# Minibinder edits against a RelE/ParE family toxin

A phenylalanine in a loop near the target's C-terminus marked one end of the binding site, which also took in hydrophobic strand residues and an acidic helix. The target was a type II toxin-antitoxin system RelE/ParE family toxin from Pseudomonadota, possibly a single domain of it. All structures and outcomes here were computed, and none was tested by experiment.

Target sequence: MGTKPEVTRRLLVSESAEEDLRSISRYIATESDRATADAIRTGIISHCRRLADLPGTLGTERAELSPGLRSTPHKNYVMYFRYSGDRVEIVNVLDAHRDVAAHFSPQDDNG

Starting minibinder, 87 residues: SEADEARKKRILDSLNRNLLYLAIALGDPPESKALAGKLFRALEAFRERVVEEGLTAEEVKREAAEFLREAKKQVKEFLEEMRKAAQ

The predicted pose of the binder on its target:
Amino acid sequence: MGTKPEVTRRLLVSESAEEDLRSISRYIATESDRATADAIRTGIISHCRRLADLPGTLGTERAELSPGLRSTPHKNYVMYFRYSGDRVEIVNVLDAHRDVAAHFSPQDDNG
Amino acid sequence: SEADEARKKRILDSLNRNLLYLAIALGDPPESKALAGKLFRALEAFRERVVEEGLTAEEVKREAAEFLREAKKQVKEFLEEMRKAAQ
Repeated sequence: MGTKPEVTRRLLVSESAEEDLRSISRYIATESDRATADAIRTGIISHCRRLADLPGTLGTERAELSPGLRSTPHKNYVMYFRYSGDRVEIVNVLDAHRDVAAHFSPQDDNG
Repeated sequence: SEADEARKKRILDSLNRNLLYLAIALGDPPESKALAGKLFRALEAFRERVVEEGLTAEEVKREAAEFLREAKKQVKEFLEEMRKAAQ
């Protein structure tokens, strides 16, 4: 007996993911402008809502990082999220280009 | 206290976020996933120890910083080894 999701799942954004989004917005507004920051934030949120709206389970399983964790790329970002009953929780949103480079900066010390 | 517990949670969430950045850098090869998994199991053990030993927020901050420094070193050394093996 197959069971279809009856309605879209509820989208929850964790406190940590909210901090990620604020960091991304501040960075882009500083490096470019507010309109660009808003457009990028809107695009990220739109992608997160599609995770909640589409049936089934999306993204790549990342159980090695945490039970139930999944990830999906969007432009320069990686979204980490979980499905939980009628919810999708966004755990983190990371800037794959900017923030990864910052973690491996011993060469940047000599600039 | 509630403020102390919130501070510890923020520190651990930040450490977790930093390890996710390292997982992105490691990529998807099986050896890279194995190292990422090892780091995250160590983080899980650290979270358990924070509770079991009743670490203060200051102790958690200090030990999380050391954890991250060591994790970055391991990832850097791993990526260098993979680069050499590809030559």

The binder had three helices, with helix 1 making most of the contacts. Each candidate was built on the best design so far, called the reference, and compared with it. Edits are always in the binder, and target residues are marked as such.

## 1. S14R

Binder Ser14, in helix 1, had no steady target contact. Arginine there was expected to reduce affinity sharply. The candidate had no reliable pose, so the cause was unclear, though the larger side chain may have lacked room.

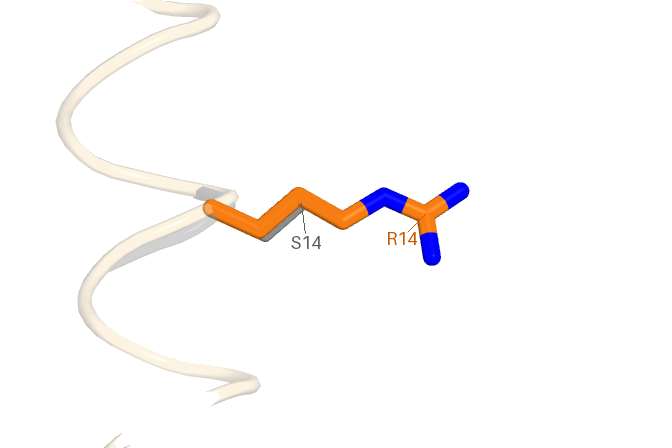
S14R laid onto the reference pose, with the old side chain gray, the new one orange and no target residue (blue in the close-ups) near enough to draw. Dashes in these pictures mark polar contacts in a single prediction; the discussion ignores those that don't recur across predictions.

## 2. I24V

Binder Ile24, in helix 1, rested against target Val78, Leu94 and Val100. Valine came out behind in the prediction. Its placement was uncertain, but a side chain one carbon shorter may have underfilled this hydrophobic patch.

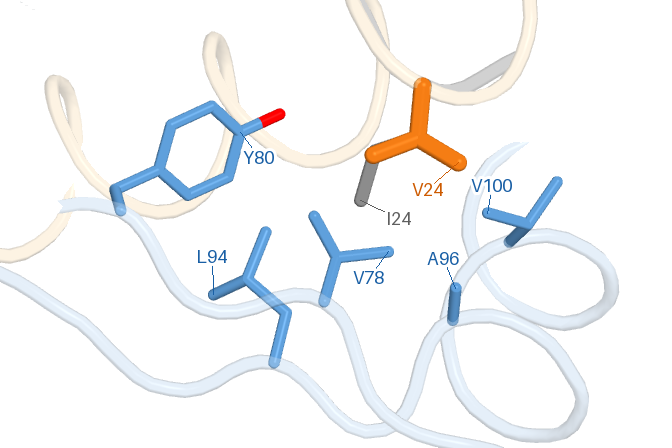
I24V with target Val78, Tyr80, Leu94, Ala96 and Val100.

## 3. N16Q and K33Q

Binder Asn16 (helix 1) grazed target Asn92, and Lys33 (helix 2) grazed target Glu64. The pair was predicted to be damaging. No dependable pose emerged, and such faint original contacts did not explain the loss.

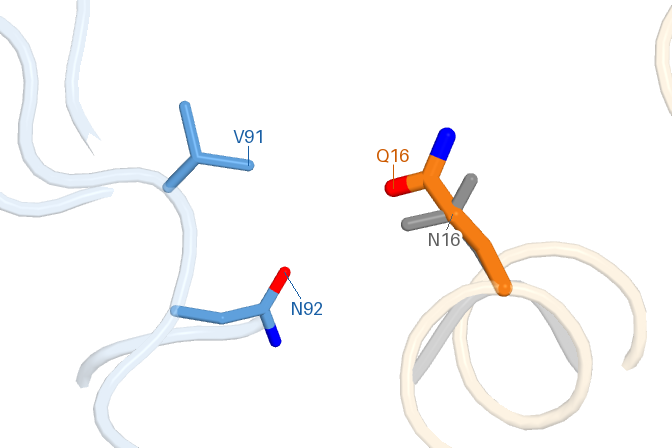
N16Q laid onto the reference pose, with target Val91 and Asn92.

## 4. Q74E and L79Q

In binder helix 3, Gln74 had no lasting target contact, while Leu79 leaned on target Phe104. The candidate came out ahead in the prediction and became the reference. Neither new residue held a target contact, so the interface offered no explanation, and neither edit could be credited alone.

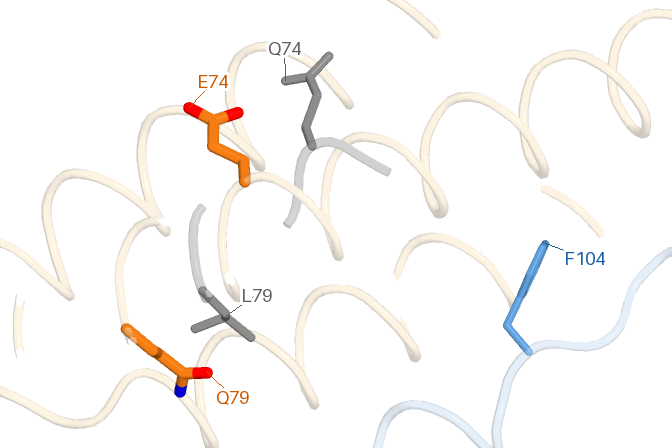
L79Q and Q74E with target Phe104.

## 5. D13S

Binder Asp13, in helix 1, had no consistent partner on the target. Serine was expected to enhance affinity and was carried forward. It formed a hydrogen bond to target Ser16. Removing a negative charge near the acidic helix bearing target Glu19 probably helped too.

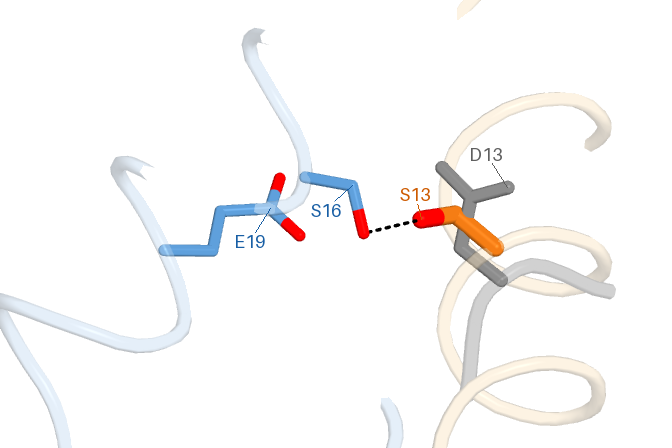
D13S with target Ser16 and Glu19.

## 6. D28N and K61F

Binder Asp28, in a loop, brushed target Arg62, and Lys61, in helix 3, had no steady contact. The pair was predicted to be advantageous and joined the reference. Phe61 settled against target Phe104 and Pro106, while Asn28 still only brushed Arg62. Binder Lys33 also no longer sat close to that like-charged arginine. The new ring packing was a plausible cause, although it was not isolated.

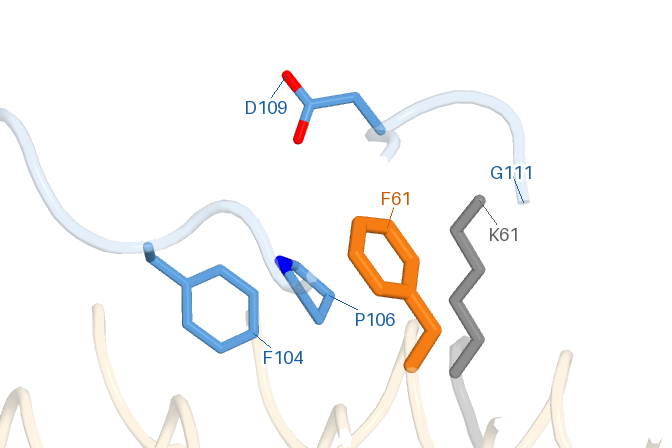
K61F with target Phe104, Pro106, Asp109 and Gly111.

## 7. L15F

Binder Leu15, in helix 1, lay at the edge of target Phe104. Phenylalanine was predicted to be tolerated, and the reference stayed. The new ring did pack against Phe104, but that residue may already have been well covered.

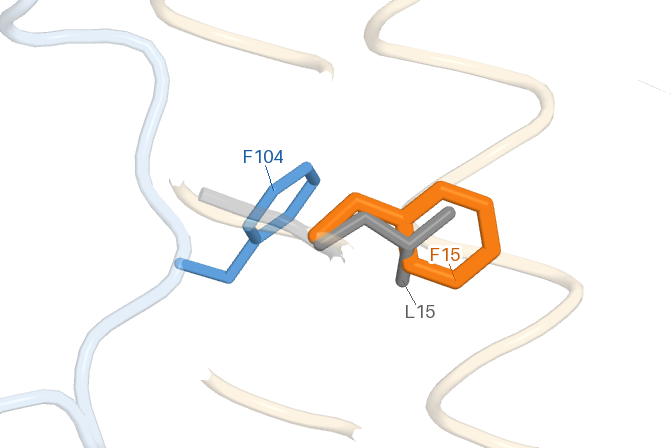
L15F with target Phe104.

## 8. R7E and A36I

Binder Arg7 (helix 1) made glancing contact with target Gly111, as Ala36 (helix 2) did with target Leu65. The candidate fell far behind in the prediction. Glu7 skimmed target Gln107, and Ile36 skimmed target Arg62, Glu64 and Leu65. Binder Tyr21 lost its packing on target Val100, and Ala23 lost target Leu65. Added bulk at 36 may have disturbed the fit, though the charge reversal could also have contributed.

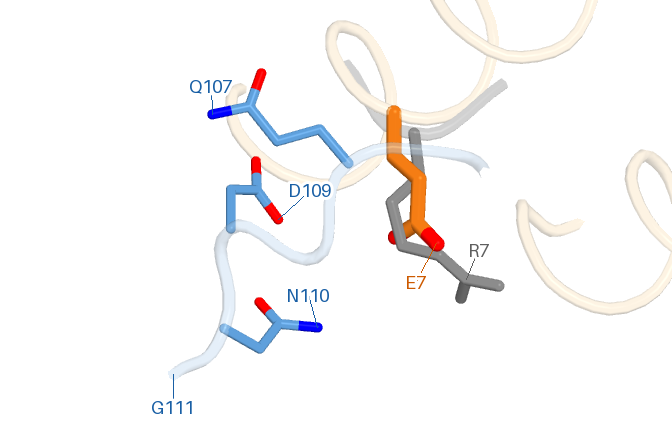
R7E with target Gln107, Asp109, Asn110 and Gly111.

## 9. I24M and G37S

Binder Ile24 now contacted target Val78, Tyr80, Leu94 and Ala96, while Gly37, in helix 2, grazed target Glu64. Predicted affinity was about unchanged, and neither edit was kept. Met24 retained all those partners but Tyr80, and Ser37 lay against Glu64, hydrogen bonding to its backbone. Binder Arg17 lost its packing on target Leu94. Gains and losses may have cancelled.

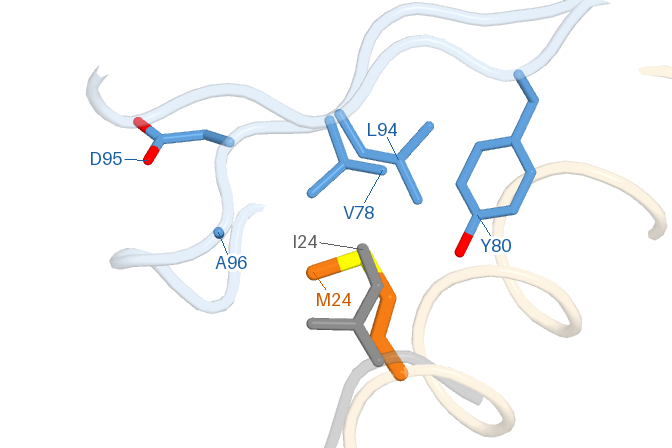
I24M with target Val78, Tyr80, Leu94, Asp95 and Ala96.

## 10. L22I

Binder Leu22, in helix 1, packed against target Val100. Isoleucine came out level in the prediction and was not adopted. It had no steady target contact, suggesting that this packing contributed little.

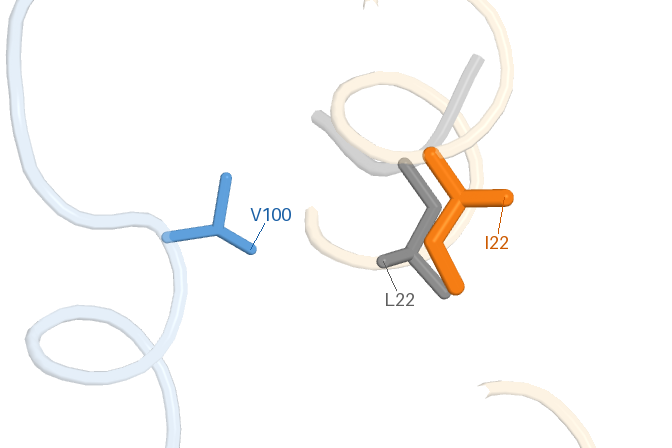
L22I with target Val100.

## 11. R10H

Binder Arg10, in helix 1, just reached target Gln107. Histidine was predicted to be tolerated, leaving the reference in place. It touched target Glu15, Glu19 and Gln107 only lightly, as would fit a peripheral position.

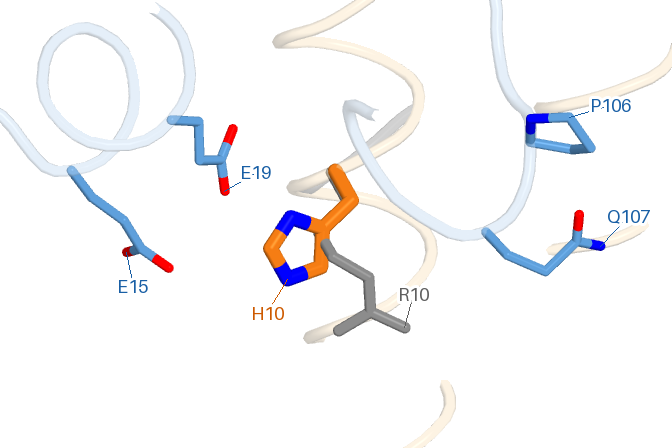
R10H with target Glu15, Glu19, Pro106 and Gln107.

## 12. Y21D and F61I

Binder Tyr21, in helix 1, covered target Leu94 and Val100 and hydrogen bonded to the backbone of target Asp95. Binder Phe61 lay on target Phe104 and Pro106. Replacing both was predicted to be severely damaging. No trustworthy pose was found. A short, charged aspartate would suit the hydrophobic surface poorly, but either lost ring could have mattered.

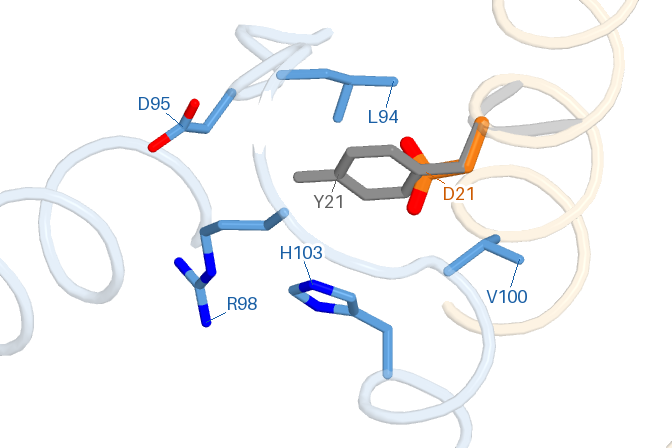
Y21D laid onto the reference pose, with target Leu94, Asp95, Arg98, Val100 and His103.

## 13. R7L and A36W

Binder Arg7 and Ala36 had only their slight contacts with target Gly111 and Leu65, respectively. This pair was expected to reduce affinity. Leu7 had no steady partner, and binder Asn28 gained a hydrogen bond to target Arg62. Trp36 packed on target Leu65, while binder Ala23 lost that contact, as it had with Ile36. This suggested crowding, although both candidates also removed Arg7.

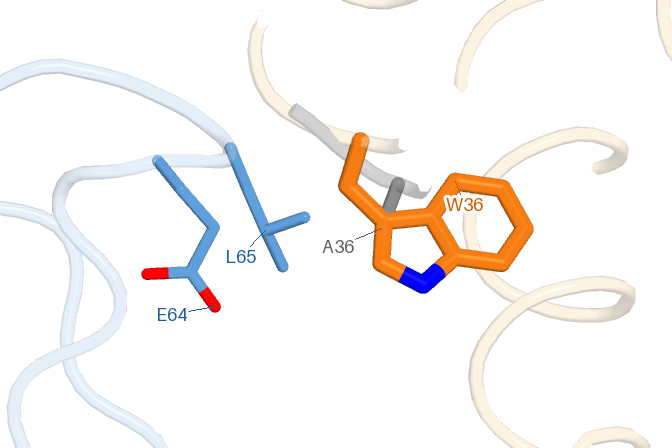
A36W with target Glu64 and Leu65.

## 14. A23V and K33R

Binder Ala23, in helix 1, sat against target Leu65, and Lys33 grazed target Glu64. The prediction showed little difference, so the reference stood. Val23 kept Leu65. Arg33 made a salt bridge with Glu64 and a hydrogen bond to the backbone of target Glu61, but pressed against the like-charged target Arg62. That repulsion, and binder Arg17 losing target Leu94, may have offset the new bonds.

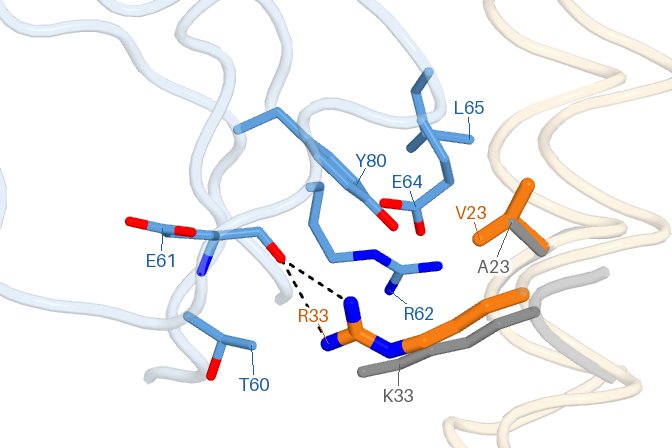
K33R and A23V with target Thr60, Glu61, Arg62, Glu64, Leu65 and Tyr80.

## 15. S14F and Y21W

Binder Ser14 by now packed on target Phe104, while Tyr21 held target Leu94, Val100 and the Asp95 backbone. The candidate came out behind in the prediction. Phe14 contacted target Ala101 and Phe104, and Trp21 contacted target Leu94, Asp99 and the Arg98 backbone. The backbone of binder Leu20 gained a hydrogen bond to target Tyr80, but binder Ser13 and Arg17 lost theirs to target Ser16. The larger side chains may have nudged helix 1 away from that serine.

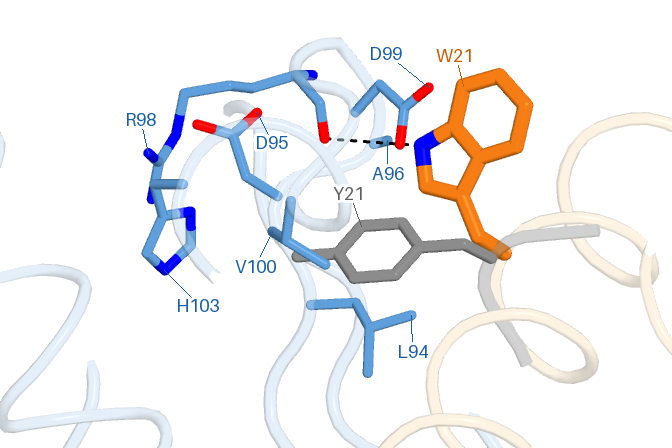
Y21W with target Leu94, Asp95, Ala96, Arg98, Asp99, Val100 and His103.

## 16. R10L and Y21R

Binder Arg10 brushed target Gln107, and Tyr21 spanned target Leu94, Val100 and the Asp95 backbone. The edits were predicted to be tolerated but were not retained. Leu10 grazed target Pro106. Arg21 preserved the tyrosine's contacts despite nearing the positive target Arg98, and binder Asn18, Leu68 and Lys72 gained packing on Val100. A long side chain with a hydrogen bond donor apparently could stand in for the ring.

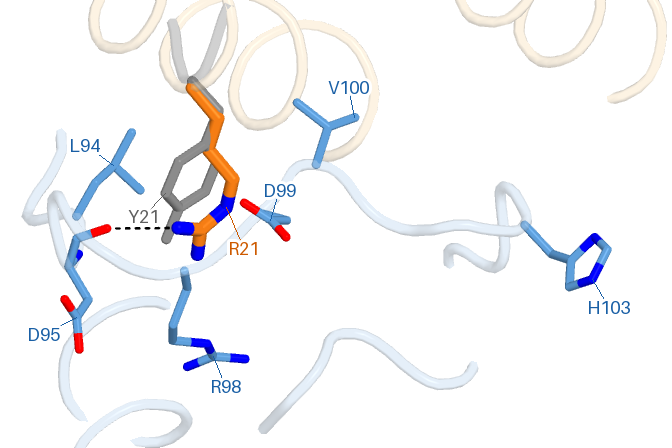
Y21R with target Leu94, Asp95, Arg98, Asp99, Val100 and His103.

## 17. R17Q and L22Y

Binder Arg17, in helix 1, formed salt bridges with target Glu19 and Asp20, hydrogen bonded to the side chain and backbone of target Ser16, and lay on target Leu94. Binder Leu22 touched target Val100. The pair was expected to reduce affinity greatly. Gln17 made only a hydrogen bond to Asp20, and Tyr22 had no steady contact. Binder Ser13 lost its bond to Ser16, while Tyr21 gained packing on target Asp95. Since L22I had shed the Val100 contact harmlessly, losing the arginine was the likelier cause.

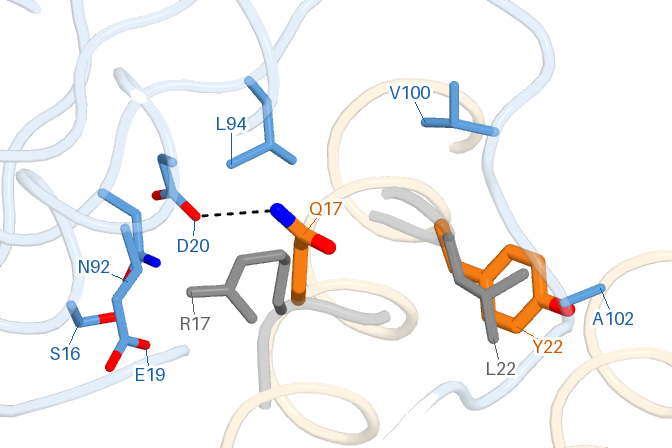
R17Q and L22Y with target Ser16, Glu19, Asp20, Asn92, Leu94, Val100 and Ala102.

## 18. S13W and R17N

Binder Ser13 and Arg17 both hydrogen bonded to target Ser16, and the arginine also engaged target Glu19, Asp20 and Leu94. The candidate landed far behind in the prediction. Neither new residue held a contact, the pose shifted, and binder Ile24 came off target Val78 and Leu94. The polar network had probably helped to position all of helix 1.

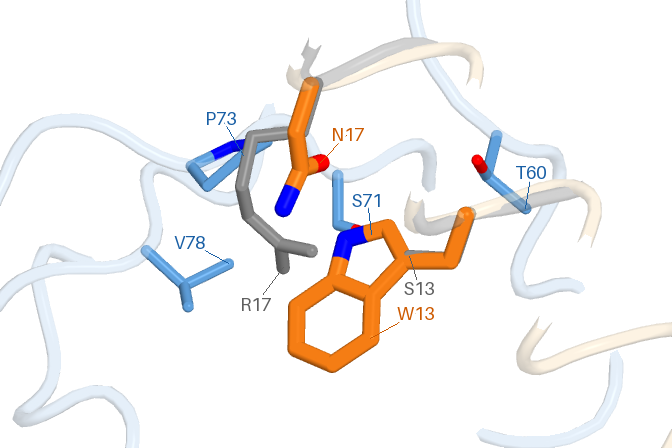
R17N and S13W, with the old binder laid onto the new pose, and target Thr60, Ser71, Pro73 and Val78.

## 19. R7F and K72L

Binder Arg7 skimmed target Gly111, and Lys72, in helix 3, skimmed target Val100 and Ala101. The pair was predicted to be damaging. Phe7 packed on target Pro106 and Leu72 on Val100, so the contacts did not account for the loss. Every candidate lacking Arg7 fell behind, but each also carried another edit.

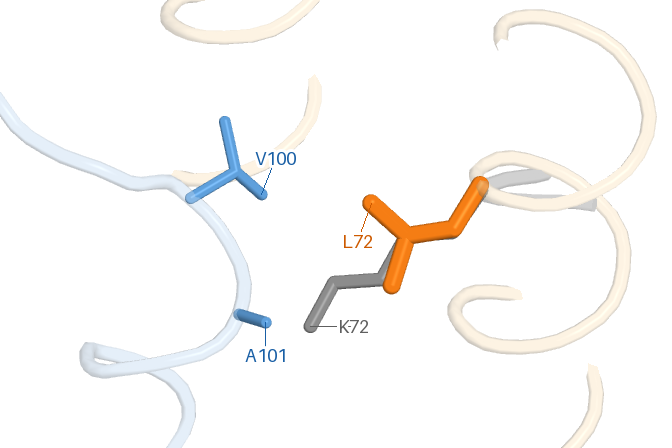
K72L with target Val100 and Ala101.

## The best design and what the target wants

The best design was candidate 6, carrying D13S, D28N, K61F, Q74E and L79Q. It came out far ahead of the start in the prediction, with a confidently modelled interface.

Final sequence: SEADEARKKRILSSLNRNLLYLAIALGNPPESKALAGKLFRALEAFRERVVEEGLTAEEVFREAAEFLREAKKEVKEFQEEMRKAAQ

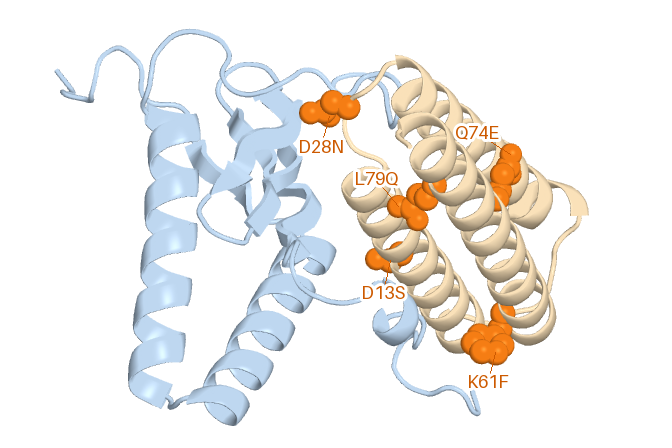
The final complex, with the target pale blue, the binder pale orange and side chains that differ from the start as orange spheres.

At the target's acidic helix, the predictions favored binder Arg17, bridging target Glu19 and Asp20, and a small, neutral Ser13 bonding to target Ser16. Binder Lys9 added a salt bridge to target Glu15.

Over the target's strands, they favored hydrophobic cover from binder Leu20 and Ile24, with methionine tolerated at 24 in a paired edit. Position 21 suited tyrosine or arginine, each able to lie across target Leu94 and Val100 and reach the Asp95 backbone. Binder Ala23 and Phe40 covered target Leu65.

Around target Phe104, the favored design placed an aromatic Phe61, supported by binder Ser14, Asn18, Ala64, Ala65 and Leu68.

The predictions argued against valine at binder position 24 and arginine at 14. With less certainty, because the edits were paired, they disfavored replacing Arg17 or Arg7, bulk at 13 or 36, phenylalanine at 14, and aspartate or tryptophan at 21. Extra contacts often brought no predicted gain, especially when existing ones were lost.